# Fitting a minibinder to a bacterial ferredoxin domain

How do you cover a greasy patch of protein when it lies beside the polar backbone of a strand and is bordered by charges? The hydrocarbon needs shelter from water, while the polar groups need either water or a partner to replace it. That is the problem posed by our target, a bacterial (2Fe-2S) ferredoxin domain-containing protein. Every structure and binding effect here is a computational prediction, not a measurement.

Here is the target: MKKKITVCIGSACHVKGSARVVEQLETLVKTYQVADKVELAGIFCTGNCQRGVSTTFDGKSFSLNENNTEEFFVKEVLPTLK

And here is our starting minibinder, 82 residues long: SLHRKEEILALIEKAYNAFENGDDTAAREFMREIIKIMEEDPDLYSEEAIEIAEEIYNKIAEGISSTEFLTLIVKLMSAVLN

Structure prediction before any mutation:
């Protein structure tokens, strides 16, 4: 059963930031060869552009951008995928 | 002239929700409508946006993963908003 990383994609001012975060996450899933264990999902939401890209995983919320997405994946996602 | 970007974004949300509910036929019909709108006003929409929409349309029929689908959807939204 795959775990799910859910990324906010709903606001016009968020969409470019969301695209970067989603692209980074897709690359990380491929790089660590965990596509059978985790998948990405989107949610259309009205987000605050000032707080980064709202992301949920394993019941916890994160504010992601291009500078912290890899750290999030390595520290929060990978340890749960066994 | 009248911008149809809001209509395209609403159709993208409908296509995403249809795909996530397993309704590939509806998802492809929404993508066809998006392509039609963009082709009616080619000076307003980049070739990149049209190409992404066509890729989504074809890949739904070929069996696209949820992760790749999300990636292409957010790229399309970003391209439409440029």
């Amino acid at each position: 059963m795959k775990k799910k990383i859910t990324v906010c994609i709903g606001s016009a001012c968020h969409v470019k930031g969301s695209a970067r975060v989603v692209e980074q996450l897709e690359t990380l899933v491929k790089t660590y060869q965990v596509a059978d264990k985790v998948e990405l999902a989107g949610i259309f939401c009205t987000g605050n552009c000032q707080r980064g890209v709202s992301t949920t995983f394993d019941g916890k919320s994160f504010s992601l951008n291009e500078n912290n997405t890899e750290e999030f994946f390595v520290k929060e996602v990978l340890p749960t995928l066994k | 002239s009248l911008h149809r970007k809001e209509e395209i974004l609403a159709l993208i949300e409908k296509a995403y929700n249809a795909f996530e509910n397993g309704d590939d036929t509806a998802a492809r019909e929404f993508m066809r409508e998006i392509i039609k709108i963009m082709e009616e006003d080619p000076d307003l929409y980049s070739e990149e946006a049209i190409e992404i929409a066509e890729e989504i349309y074809n890949k739904i029929a070929e069996g696209i993963s949820s992760t790749e689908f999300l990636t292409l959807i957010v790229k399309l939204m970003s391209a439409v908003l440029n």

The target offers hydrophobic I9, A12, V15, A19, V22 and F44, a strand running from E39 to G42, and further charges at K16, E23 and E26. The binder answers mainly with helix 4, where L70, V74, M77 and L81 cover the hydrophobic surface. Its T67 hydrogen-bonds to the backbone of target L40, T71 to target E26, and terminal N82 to target K16. From binder helix 1, E13 and Y16 rest against target F44, and Y16 hydrogen-bonds to the backbone of target G42.

Each round makes swaps in the best design so far, which we call the incumbent.

## Round 1: M38L, Y45F, S46D, E51Q

Predicted binding after M38L, Y45F, S46D and E51Q is on par with that of the starting design. These positions lie in helix 2, the following loop and helix 3, and none engages the target consistently before or after. We keep the start.

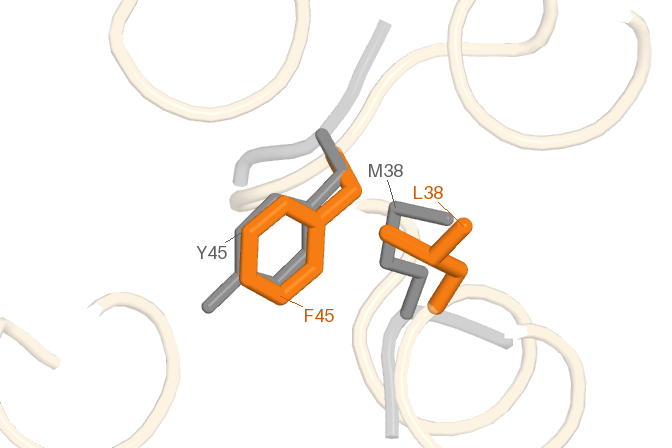
M38L and Y45F, with old side chains gray and new ones orange; target residues, blue in close-ups, are too distant to appear. Each close-up shows one of several predicted models, with close polar atoms joined by dashes; a bond that most other predictions lack is treated as absent in the text.

## Round 2: S66P

The modeled complex suggests that S66P tightens binding. The serine, in helix 4, only grazes target E39 and L40, whereas proline settles against E39. Its ring offers more hydrocarbon and restricts the backbone, which may steady this end of the helix beside the target strand. P66 joins the incumbent.

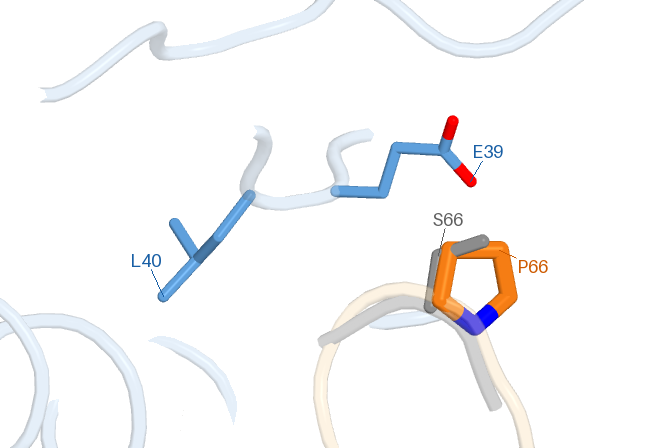
S66P beside target E39 and L40.

## Round 3: A27S, K36R, N58D

With A27S, K36R and N58D in place, the binder is predicted to roughly match the incumbent. Old and new side chains alike, in helices 2 and 3, lack lasting contact with the target. We leave these swaps behind.

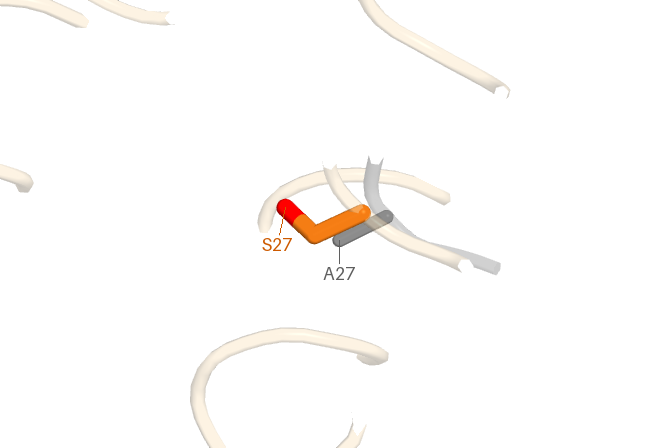
A27S, with no target residue near enough to draw.

## Round 4: E13V, E68Q, M77R

Computed binding after E13V, E68Q and M77R is worse than the incumbent's. Binder V13 still meets target F44, and Q68 still just brushes target E26. R77 trades methionine's contacts with target V15 and F44 for a hydrogen bond to the backbone of I9. Binder V74 and L81 also lose target V22 and A12, respectively. A charge in this greasy spot is my suspect, though the swap is not isolated.

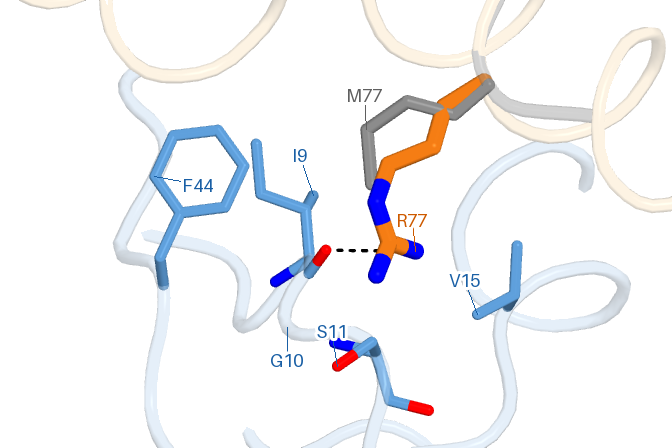
M77R among target I9, G10, S11, V15 and F44.

## Round 5: Y16T, M77F, L81F

Modeling suggests that Y16T, M77F and L81F loosen binding greatly. The short T16 keeps target F44 but loses G42, hydrogen bond included. F77 adds contacts with target I9 and S11, while F81 gives up A12 and V15. Binder I12 now reaches target F44, and binder E20 bonds to the target's G42 backbone. Apparently these additions cannot replace the original fit.

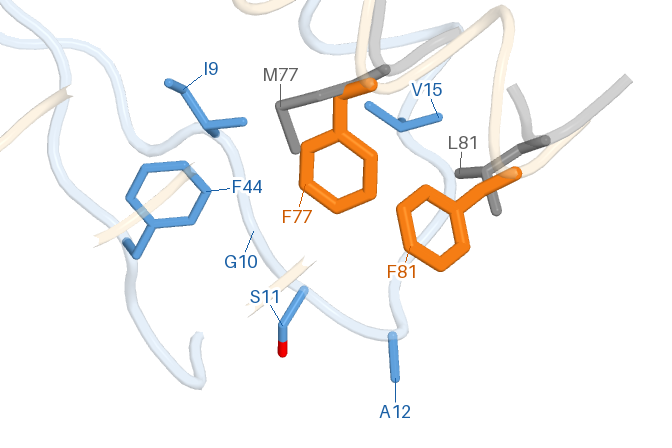
M77F and L81F with target residues including I9, S11, A12, V15 and F44.

## Round 6: E13D, Y16Q, K75R

With E13D, Y16Q and K75R, the binder is predicted to fall far below the incumbent. Yet D13 still touches target F44, and Q16 preserves tyrosine's contacts and backbone hydrogen bond. R75 loses only a faint contact with target E23. The contacts do not explain so large a drop, although glutamine may be a poor substitute for a broad aromatic face.

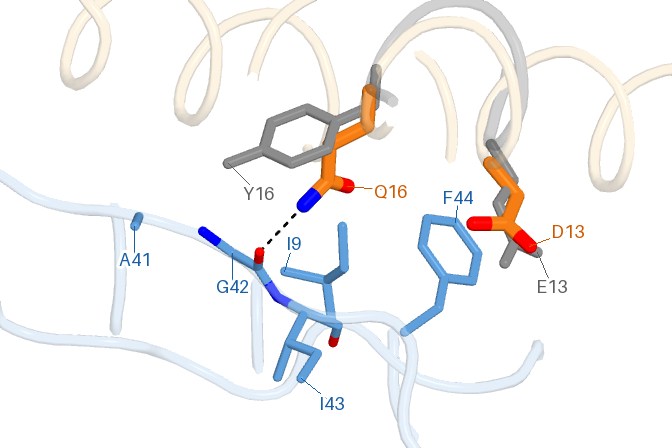
Y16Q and E13D with target I9 and A41 through F44.

## Round 7: E13R

Predicted binding after E13R is about level with the incumbent's. Arginine lies against target F44 just as glutamate does. Since reversing the charge matters so little, the contact probably uses the hydrocarbon stem that both possess. E13 stays.

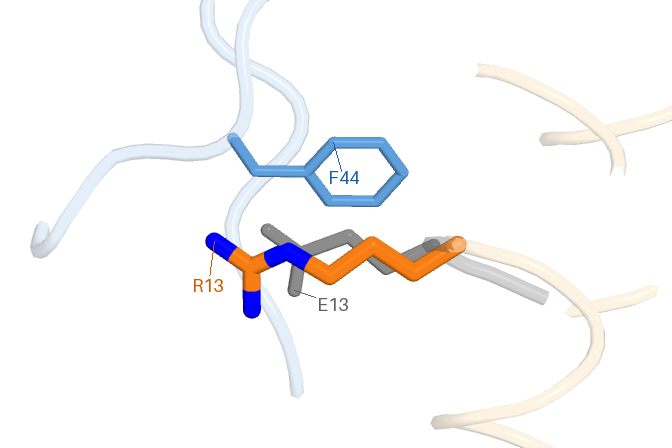
E13R next to target F44.

## Round 8: E13H, T67E, S78R

The modeled complex suggests that E13H, T67E and S78R weaken binding sharply. H13 retains target F44, and R78 gains a salt bridge to target E23. But E67 loses threonine's contacts with target E26 and L40, including the backbone hydrogen bond, and brings its negative charge near target E39. Binder P66 loses E39 as well. Repulsion and lost anchoring at the strand plausibly outweigh the new bridge.

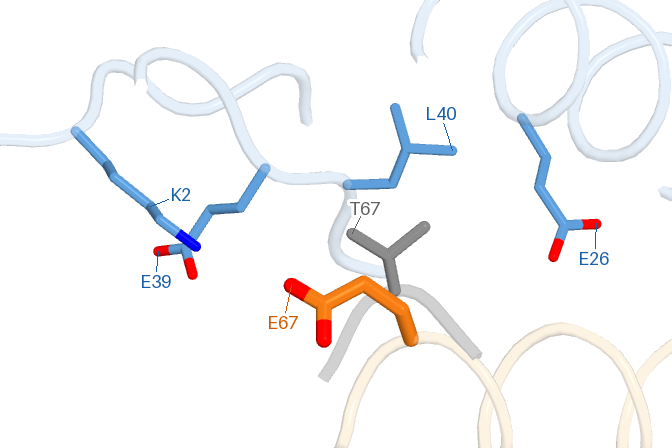
T67E with target K2, E26, E39 and L40.

## Round 9: I8V, T71V, K75R

With I8V, T71V and K75R in place, the binder is predicted to outperform the incumbent. Position 8, in helix 1, stays out of the interface. V71 replaces threonine's hydroxyl with a methyl, giving up the hydrogen bond to target E26 while still touching that residue and reaching hydrophobic V22. R75 now forms a salt bridge with target E23, which it does not do in round 6. Either interface change could help, and we carry all three swaps forward.

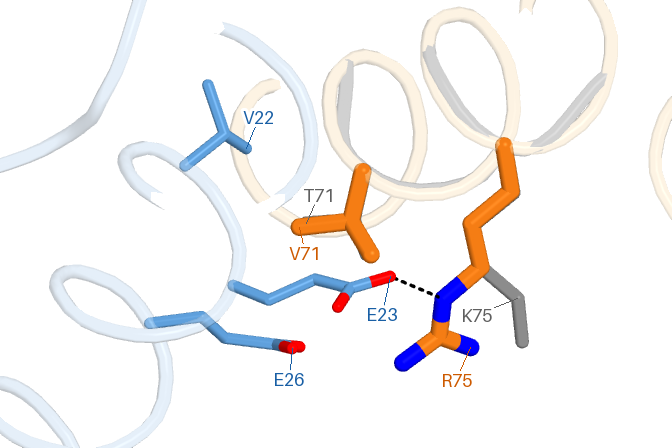
T71V and K75R facing target V22, E23 and E26.

## Round 10: Y16Q, V71L, S78P

Expected binding after Y16Q, V71L and S78P is worse than the incumbent's. Q16 keeps tyrosine's contacts and adds target I9, but helix 4 fits less well. L71 loses target V22, V74 loses target I9, R75 loses its salt bridge, and P78 is out of contact. Proline within a helix removes a backbone hydrogen bond and may distort it, though the bulkier leucine or the missing tyrosine could also contribute.

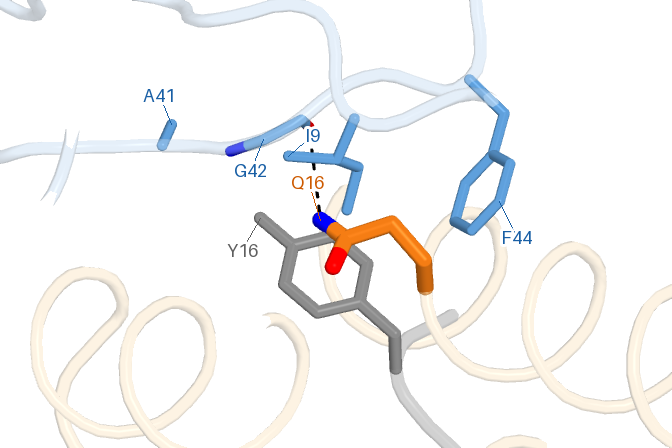
Y16Q with target I9, A41, G42 and F44.

## Round 11: E55K

Modeling suggests that E55K leaves binding essentially unchanged. This reverses a charge on helix 3, where neither side chain finds a regular partner on the target. The incumbent stands.

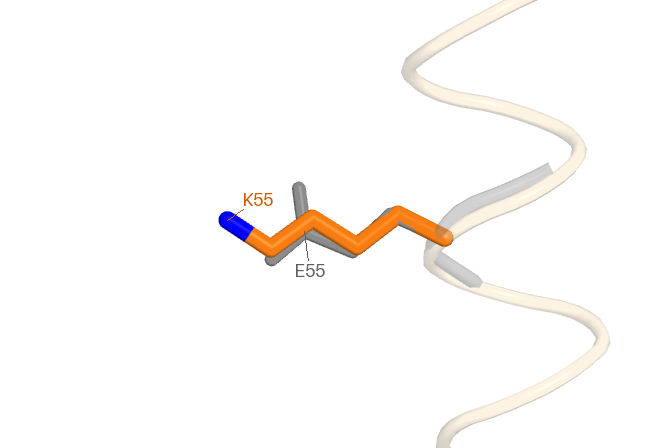
E55K, with the target too far away to draw.

## Round 12: E6Q, E48R, A61G, S78K

With E6Q, E48R, A61G and S78K, the binder is predicted to beat the incumbent. Q6 in helix 1 and R48 and G61 in helix 3 remain outside the interface. K78 skims target V15 and K16, as serine does, and now A19 too. The binder becomes more positive, which might suit the acidic residues around this site, but the contacts give no clear explanation. All four swaps go forward.

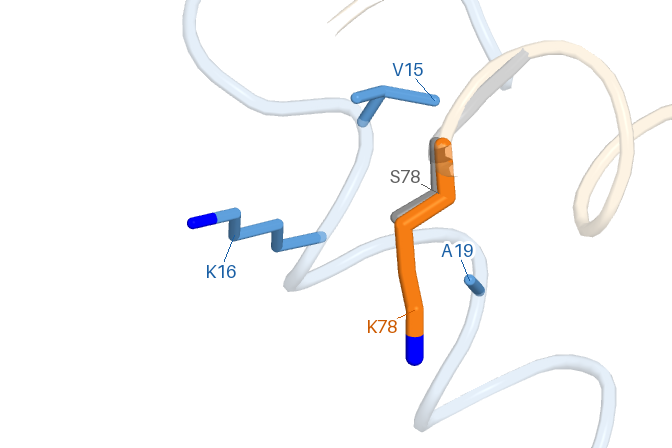
S78K near target V15, K16 and A19.

## Round 13: E13D, V71A, V74P, K78R

Predicted binding after E13D, V71A, V74P and K78R is far worse than the incumbent's. The binder cannot be placed reliably, so we have no new contacts to read. In the incumbent, V71 and V74 both cover target V22. Shrinking one and turning the other into a mid-helix proline could undermine that whole face.

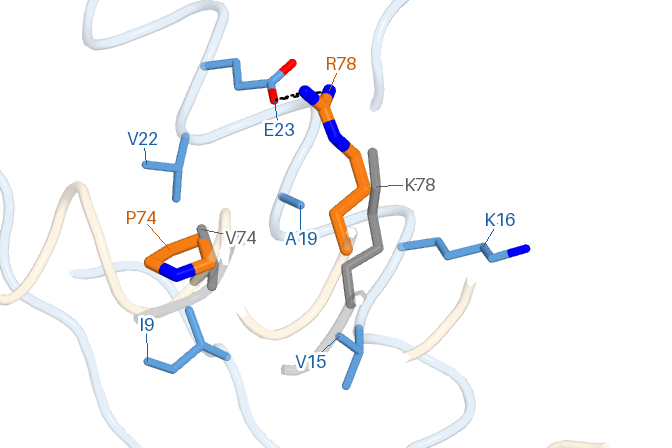
V74P and K78R with target I9, V15, K16, A19, V22 and E23.

## Round 14: E68D

The modeled complex suggests that E68D makes little difference to binding. The incumbent's glutamate, on helix 4, has no persistent partner, while aspartate sits near the like charge of target E26. That proximity seems tolerable here, perhaps because no anchoring contact is sacrificed. We retain E68.

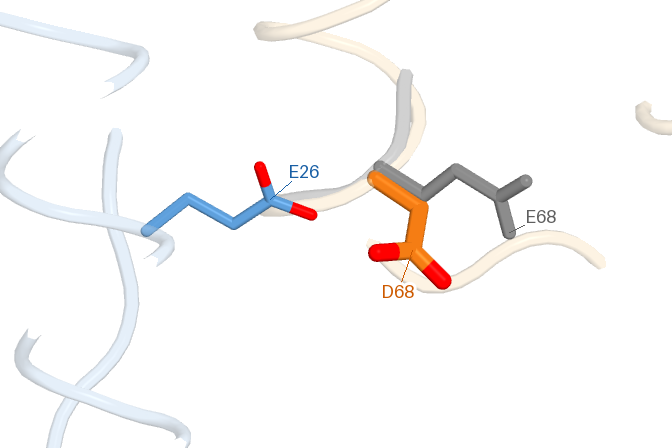
E68D beside target E26.

## Round 15: M77V

With M77V in place, the binder is predicted to underperform the incumbent by a wide margin. Valine keeps target V15 but loses F44, and binder V74 loses target V22. Here we can assign the effect to a single swap. Being hydrophobic is apparently not enough, and methionine's long, flexible chain probably matters for spanning target V15 and F44.

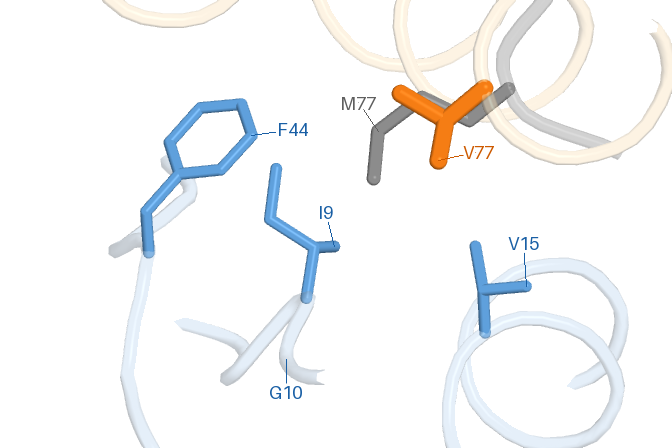
M77V with target I9, G10, V15 and F44.

## Round 16: K78S

Computed binding after K78S is on par with the incumbent's. Restoring serine removes only a glancing contact with target A19. So the lysine alone is unlikely to explain the gain in round 12. K78 remains in the incumbent.

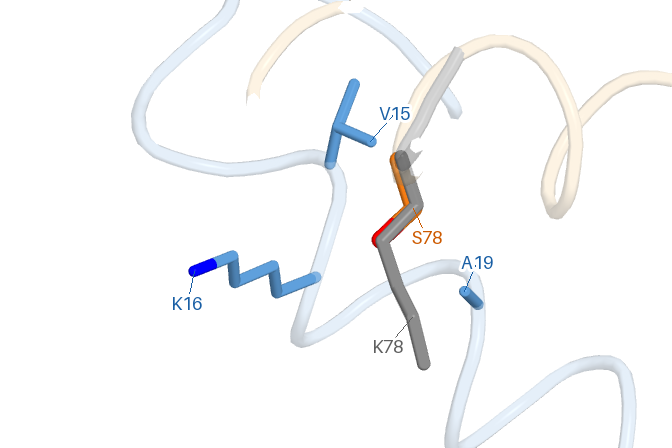
K78S near target V15, K16 and A19.

## Round 17: E7R

Modeling suggests that E7R does not appreciably change binding. This helix 1 position stays clear of the interface with either charge, and we keep the glutamate.

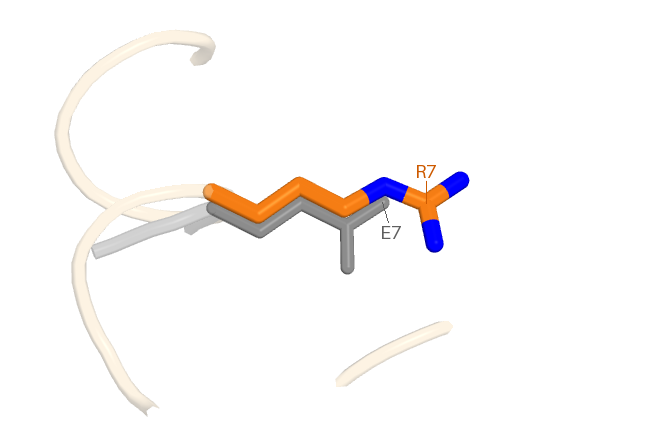
E7R, with no target residue within drawing distance.

## Round 18: Y16L, L70S, V74F, R75H

With Y16L, L70S, V74F and R75H, the binder is predicted to trail the incumbent badly. It also docks differently. F74 takes over target I9, L40, A41 and G42, formerly covered by binder L70, while S70 moves to target F44. L16 loses the bond to target G42, and H75 the bridge to target E23. Moving the bulk one turn along the helix may be what shifts the binder.

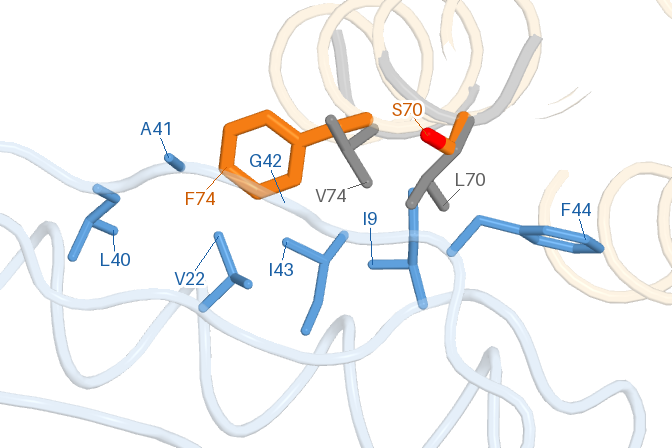
V74F and L70S, with the old binder overlaid on the new pose, beside target I9, V22 and L40 through F44.

## Round 19: L2S, E13I, L70S, V74M

Predicted binding after L2S, E13I, L70S and V74M is far below the incumbent's. No trustworthy docking arrangement emerges. In the incumbent, L2 only brushes target A12 and E13 meets target F44, while L70 and V74 cover the hydrophobic center. A small polar serine at 70 is a likely culprit, but it is never tested alone.

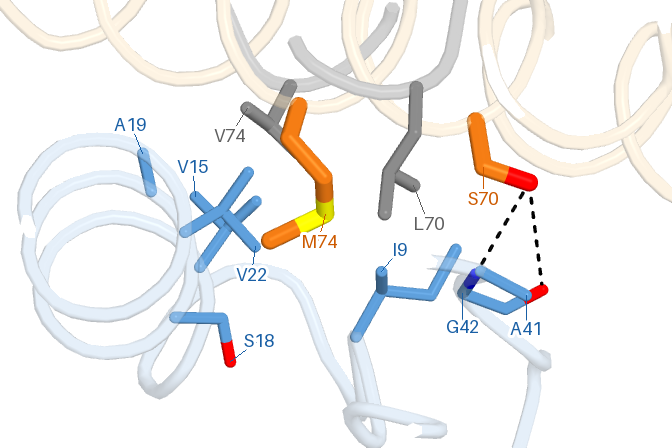
V74M and L70S with target residues including I9, V15, A19, V22 and G42.

## The design with E6Q, I8V, E48R, A61G, S66P, T71V, K75R and S78K

Our best design is the one from round 12, which includes the swaps of rounds 2 and 9. It is predicted to bind far better than the start, and its interface is modeled with confidence.

Here is its sequence: SLHRKQEVLALIEKAYNAFENGDDTAAREFMREIIKIMEEDPDLYSERAIEIAEEIYNKIGEGISPTEFLVLIVRLMKAVLN

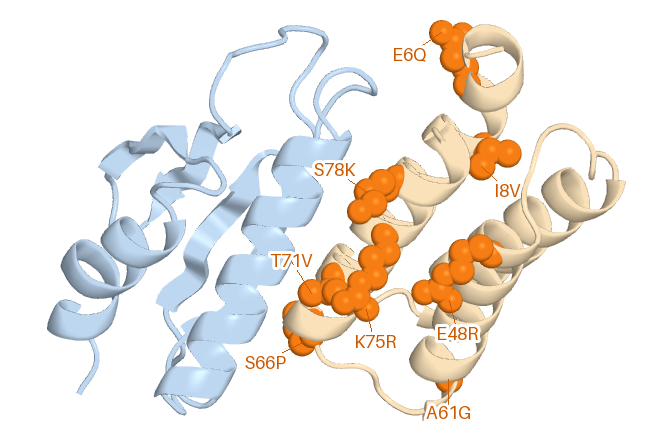
The whole final complex, with the target pale blue, the binder pale orange and side chains that differ from the start as orange spheres.

So what does this target want? The predictions favor an intact helix with a closely fitted hydrophobic face. Binder L70 covers target I9, V22 and the strand, V74 covers I9, A19 and V22, M77 spans V15 and F44, and L81 meets A12 and V15. The target's backbone finds hydrogen-bond partners in binder T67, at L40, and aromatic Y16, at G42. Around that core, the favored design sets P66 against target E39, compact V71 against V22, and positive R75 opposite E23. Binder position 13 accepts a long side chain of either charge, and 78 takes serine or lysine.

The clearest predicted warning is against shortening M77 to valine. Combined swaps also argue against arginine at binder position 77, an acid at 67, serine at 70, replacing Y16 or V74, and proline inside helix 4. The predictions favor keeping the hydrophobic core and its backbone bonds, and looking for gains around the edge.